# Side-chain swaps in a nanobody against katanin p60 subunit A1-like

The target is Katanin p60 ATPase-containing subunit A1-like, from Eumetazoa.

Target sequence: MSANVAEICENTKMGREYALLGNYDTSLVYYQGVIQQIQKLLTSIKDPTRKQKWQQVRQEIATEYEHVKDISSTLASFKADNARSEYRSPLGGFHENEEPTRDPDVWPPPTPVEHR

Starting nanobody, numbered sequentially along the chain: QVQLVESGGGSVQAGGSLRLSCAASGQTSSIQAFGWFRQAPGKEREGVAALLVPVSTTYYADSVKGRFTVSLDNAKNTVYLQMNSLKPEDTALYYCAAGRRLSTKALDPGEYDYWGQGTQVTVSA

The two are predicted to dock like this:
Amino acid sequence: MSANVAEICENTKMGREYALLGNYDTSLVYYQGVIQQIQKLLTSIKDPTRKQKWQQVRQEIATEYEHVKDISSTLASFKADNARSEYRSPLGGFHENEEPTRDPDVWPPPTPVEHR
Amino acid sequence: QVQLVESGGGSVQAGGSLRLSCAASGQTSSIQAFGWFRQAPGKEREGVAALLVPVSTTYYADSVKGRFTVSLDNAKNTVYLQMNSLKPEDTALYYCAAGRRLSTKALDPGEYDYWGQGTQVTVSA
């Protein structure tokens, strides 16, 4: 495996591992880096069949990136909704702040319980 | 602590090129991100380019894409900004910044912990 392909594979693995750990900011950085690496690789490929295969890989990575981004945005949306609810209902509108539940696939010890 | 020293600024005519350097010293192993920012008189500081160290992921403001390139020399702990096809609108004080965390909001100055003093870039018509 050439050094560029090996780096793409390793960085994809890191992006996936950080997502499983609930570190979405770091995960997204790795995914964006992989996409940039594939885009650079594509500029040097002349064989149409090999180029098409790498374009498909880029699309698969971009889909994974969007899934991680959606998870991160959904969690931020829950925090924003809680802030708006607390602001708009001063009499009885405070909700308990979200306890840190993370991606269910992340279990750091001692960890907050998912679905708090 | 991390100290950042910019150099390479100057005056150039429109269409010209400049290369800015930012030498980092101190606890440089803690740096996860480098950013270039600029501020023209009377304007807010804006992000220009950033490089996130682990995968060399790069980010560019739309106004500089295709003209500016950020790069890192790990051996020298020096980040560079290559500025080509310069326009009078690029005239500003350019700052180097370094941060200890990774974020896709890499052009947001709030993501950075350490700042240089700045180097002036002036582009005449």

All structures and binding outcomes here come from prediction, and none from experiment.

## 1. S103R

With S103R in CDR3, predicted affinity falls sharply. The parent's serine only grazes target V29, and the variant cannot be placed reliably on the target. A long, charged arginine probably finds too little room here. The starting design remains the parent.

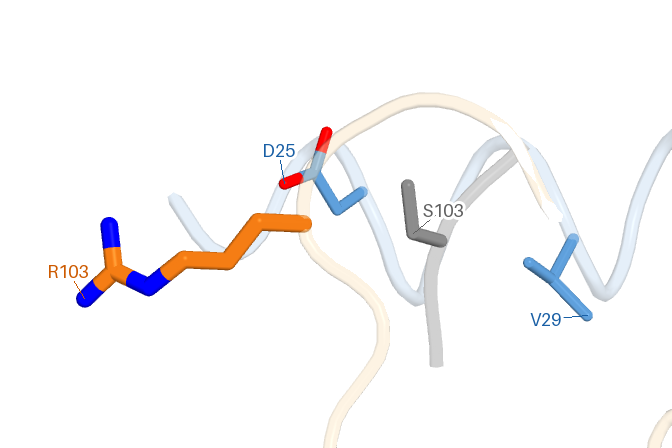
S103R near target D25 and V29, with the variant laid onto the parent's pose (old side chain gray, new one orange, target residues blue). The close-ups each come from a single predicted structure, whose polar contacts are dashed; the discussion ignores those that don't recur across predictions.

## 2. T58V

The CDR2 swap T58V leaves predicted affinity essentially unchanged. Threonine hydrogen-bonds to target Q36 through both backbone and side chain. Valine, similar in shape but lacking the hydroxyl, keeps only the backbone bond, and binder P54 loses contact with target Y30. The hydroxyl appears dispensable, but the parent keeps T58.

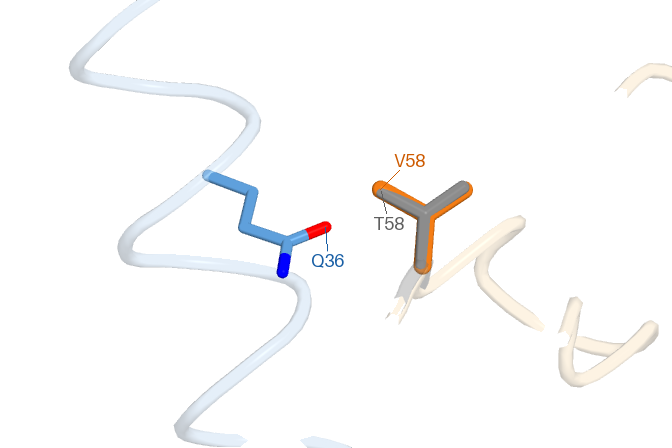
T58V beside target Q36, with the parent laid onto the variant's pose.

## 3. E111L

Predicted affinity rises with E111L in CDR3. Neither glutamate nor leucine touches the target consistently, so the contacts do not explain the gain. Removing a negative charge or altering the loop's conformation could act indirectly. This variant becomes the parent.

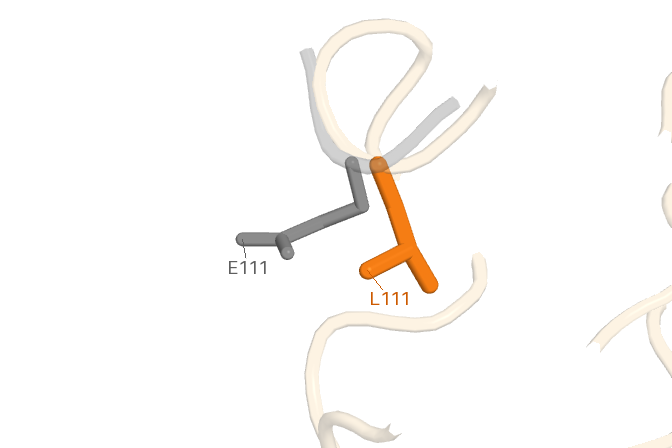
E111L, with no target residue close enough to draw.

## 4. Y59W

Y59W, in CDR2, gives a predicted loss. Tyrosine both packs against target Q32 and hydrogen-bonds to it, whereas tryptophan only packs. Binder T57 gains contact with target Q36 but loses its bond to the target V29 backbone and its contact with target Q32, while binder T58 loses its side-chain bond to Q36. The larger ring seems to unsettle this whole polar stretch, and Y59 stays.

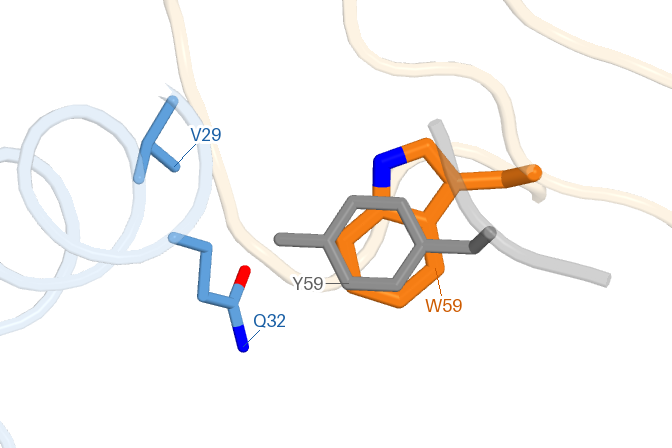
Y59W with target V29 and Q32.

## 5. L52W

Predicted affinity is lower with L52W in CDR2. Tryptophan rests against target V29 as leucine does, but its neighbours suffer. Binder T57 loses its bond to the V29 backbone, T58 its side-chain bond to target Q36, and T104 its contact with V29. The rigid, bulky indole may push the surrounding residues off the helix. The swap is dropped.

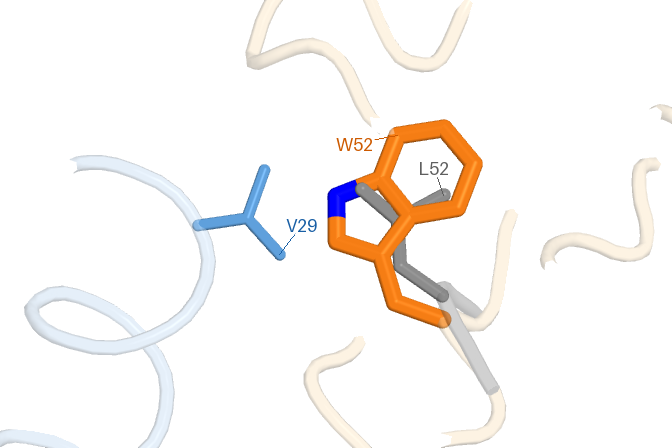
L52W next to target V29.

## 6. P54Y

The CDR2 swap P54Y brings a large predicted loss. Proline lies against target Y30, while the tyrosine variant has no dependable binding geometry. Proline is compact and restrains the backbone, so the swap may both crowd Y30 and loosen the loop. The parent is unchanged.

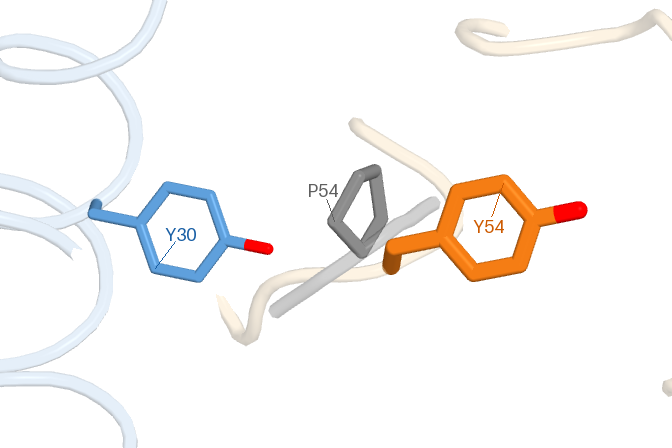
P54Y near target Y30, with the variant laid onto the parent's pose.

## 7. V55I

With V55I in CDR2, predicted affinity holds steady. Both branched, nonpolar side chains contact target N11, Y30 and G33. Isoleucine's extra carbon apparently fits without adding anything useful, and the parent retains valine.

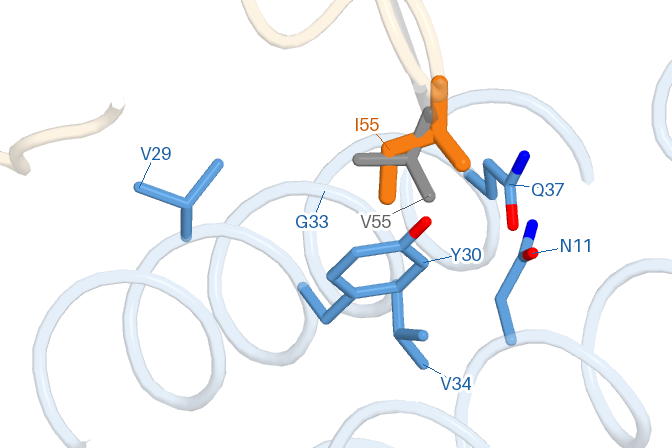
V55I among target N11, V29, Y30, G33, V34 and Q37.

## 8. S103T

S103T in CDR3 lowers predicted affinity. Threonine, like serine, only brushes target V29, so the contacts offer no clear cause. Together with the arginine result, the loss suggests that this position tolerates little more bulk than serine. S103 stays.

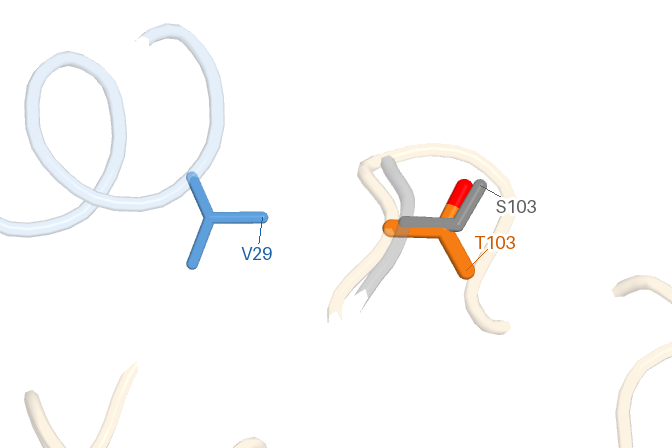
S103T beside target V29.

## 9. T104N

A predicted loss follows T104N in CDR3. Threonine sits against target L28, V29 and Q32, but asparagine keeps only L28. Threonine's branched shape and methyl group probably suit this largely nonpolar patch better than a polar amide does. The swap is not kept.

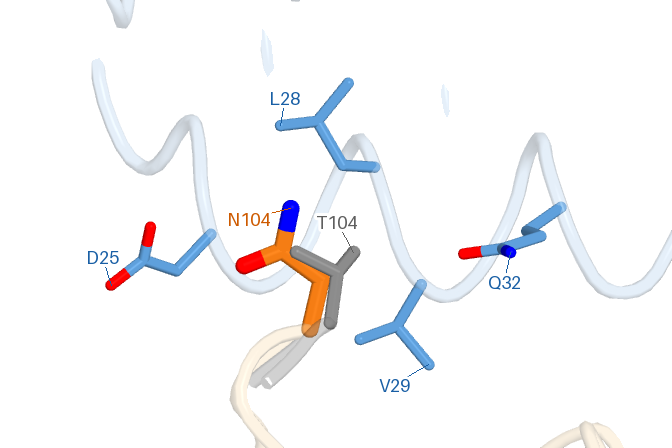
T104N with target D25, L28, V29 and Q32.

## 10. S56G

S56G, in CDR2, makes no appreciable difference to predicted affinity. Serine and glycine each have only marginal contact with target Q36. The serine side chain seems to contribute little, although it lies between two interface residues. The parent stays as it is.

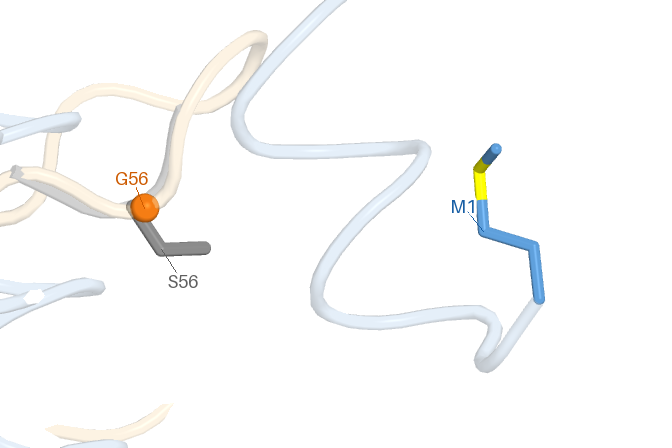
S56G, shown with target M1.

## 11. T58D

Predicted affinity falls with T58D in CDR2. Aspartate keeps the backbone bond to target Q36 and loses the side-chain bond. Binder T57 also loses its bond to the target V29 backbone and its contact with target Q32. Valine gives up the same Q36 bond without a penalty, so the likelier cause is aspartate's charge or its lack of branching next to the backbone. T58 is retained.

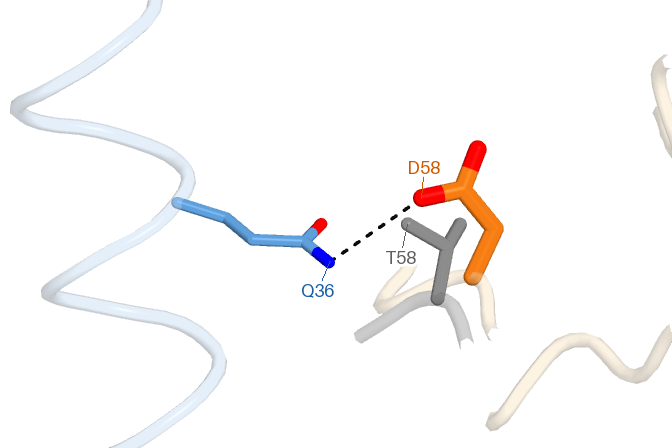
T58D beside target Q36.

## 12. T57Q

For T57Q in CDR2, predicted affinity is lower. Threonine hydrogen-bonds to the backbone of target V29 and G33 and nestles against target Q32 and G33. Glutamine keeps only the Q32 contact. Because glycine has no side chain, the helix backbone is exposed at G33, and a short hydroxyl-bearing residue probably fits there better than a long amide. The parent keeps T57.

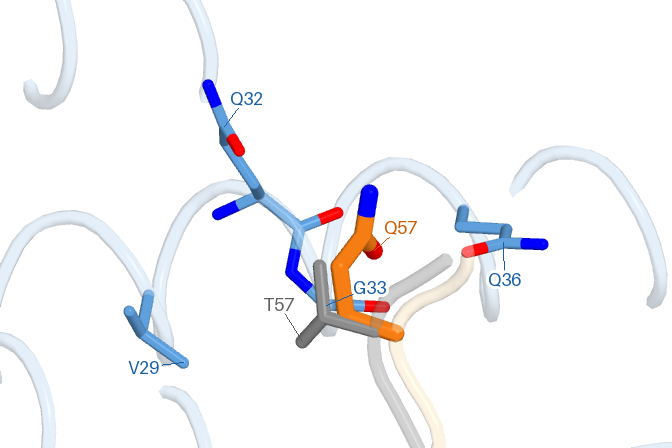
T57Q with target V29, Q32, G33 and Q36.

## 13. P54F

Predicted affinity falls steeply with P54F in CDR2. Proline's contact with target Y30 gives way to a complex with no reliable arrangement. Phenylalanine fares like tyrosine, which points to ring bulk or the loss of proline's rigidity rather than to tyrosine's hydroxyl. The swap is discarded.

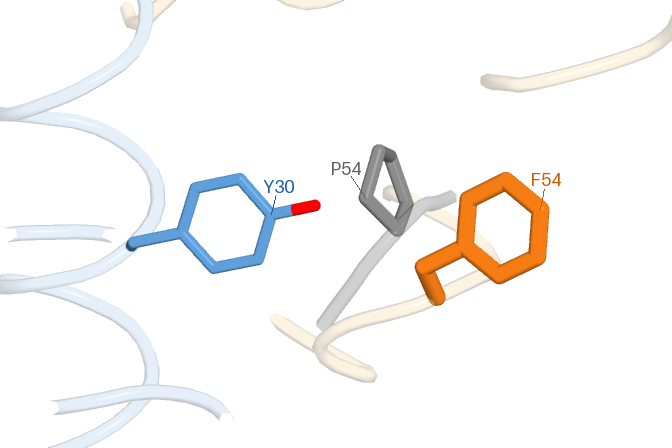
P54F near target Y30.

## 14. Q32K

Q32K, in the binder's CDR1, yields a predicted gain. Neither side chain makes a persistent contact with the target, leaving the gain without a direct explanation. Like E111L, the swap makes the binder more positive, so a longer-range electrostatic effect is possible. The new parent is Q32K/E111L.

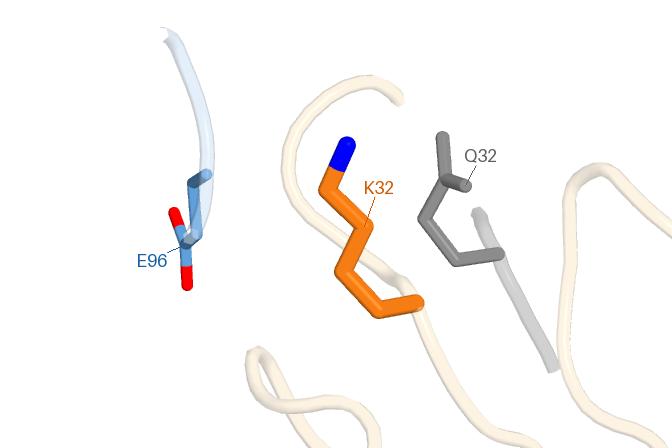
Binder Q32K, shown with target E96.

## 15. L52M

With L52M in CDR2, predicted affinity rises sharply. Methionine contacts target V29 just as leucine does, and binder P54 loses its contact with target Y30, so the contacts alone do not account for the gain. A flexible, unbranched chain may mould to V29 better than leucine, without the crowding suspected for tryptophan. The swap joins the parent.

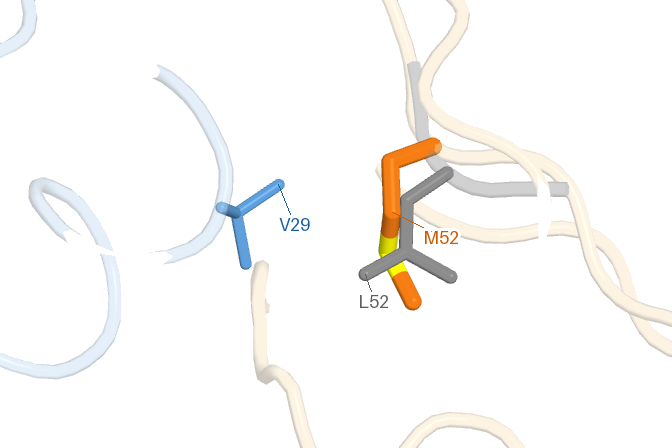
L52M next to target V29.

## 16. K105S

Predicted affinity is about the same after K105S in CDR3. Neither residue engages the target steadily, although binder T104 next door does. Losing this positive charge has no evident cost, which argues against net charge alone explaining the earlier gains. The parent keeps K105.

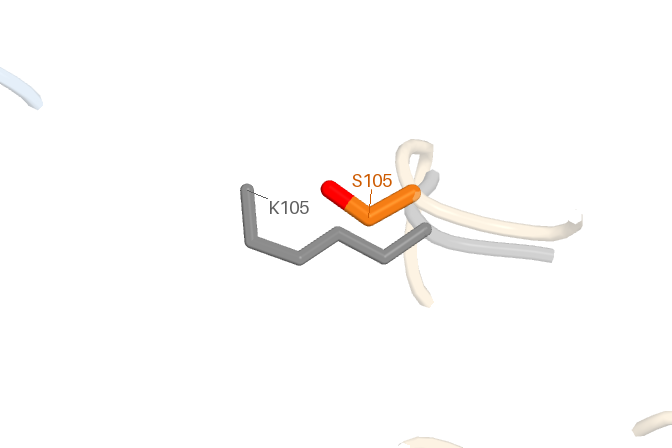
K105S, with no target residue near enough to show.

## 17. R100K

The CDR3 swap R100K leaves predicted affinity level. It exchanges one long, positive side chain for another, and neither has a lasting contact with the target. The swap is not carried forward.

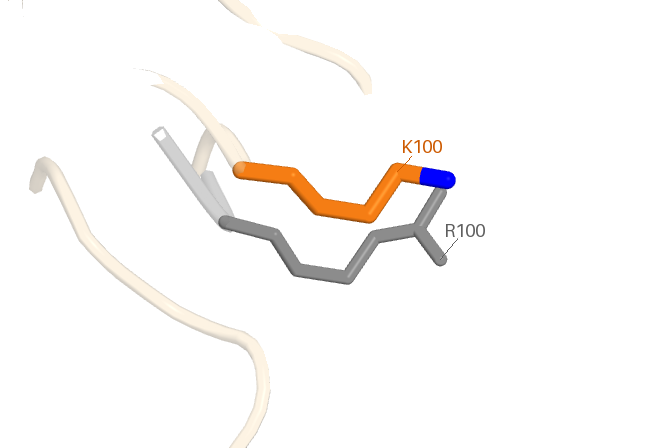
R100K, with no target residue within drawing range.

## The resulting design

The best design is Q32K/L52M/E111L. Its predicted affinity is far higher than that of the starting nanobody, and its interface is modelled with confidence.

Final sequence: QVQLVESGGGSVQAGGSLRLSCAASGQTSSIKAFGWFRQAPGKEREGVAALMVPVSTTYYADSVKGRFTVSLDNAKNTVYLQMNSLKPEDTALYYCAAGRRLSTKALDPGLYDYWGQGTQVTVSA

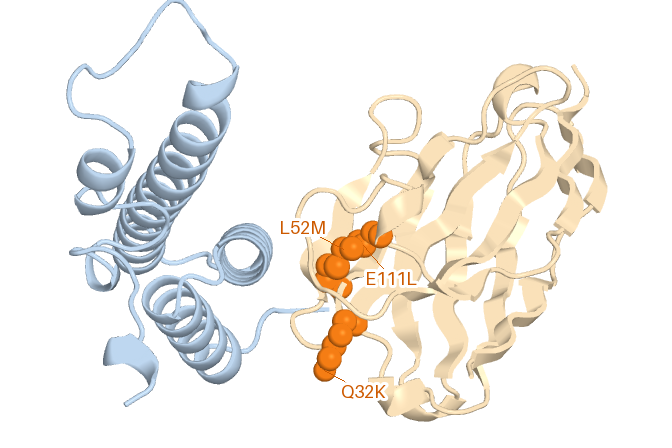
The final complex, with the target pale blue, the binder pale orange and the side chains that differ from the start as orange spheres.

## What the predictions favor

The predictions favor a binder that uses CDR2 and CDR3 to cover the helical surface from target T26 to Q36, centred on V29. Binder M52, L102 and T104 surround V29, with L102 also reaching target T26 and T104 reaching target L28 and Q32. Position 52 does best with flexible, nonpolar methionine, and position 104 prefers threonine to asparagine. At position 55, against target Y30, valine and isoleucine serve equally well.

Binder positions 57 to 59 supply the hydrogen bonds. Short T57 reaches the target backbone at V29 and G33, and Y59 bonds to target Q32. Position 58 holds target Q36 through its backbone and accepts threonine or valine.

The swaps to avoid mostly add bulk in or beside the interface: aromatic rings in place of binder P54, tryptophan at 52 or 59, glutamine at 57, and arginine or even threonine at 103. Aspartate at 58 is also disfavored. Away from the contact surface, binder K32 and L111 each raise predicted affinity, for reasons the contacts do not reveal.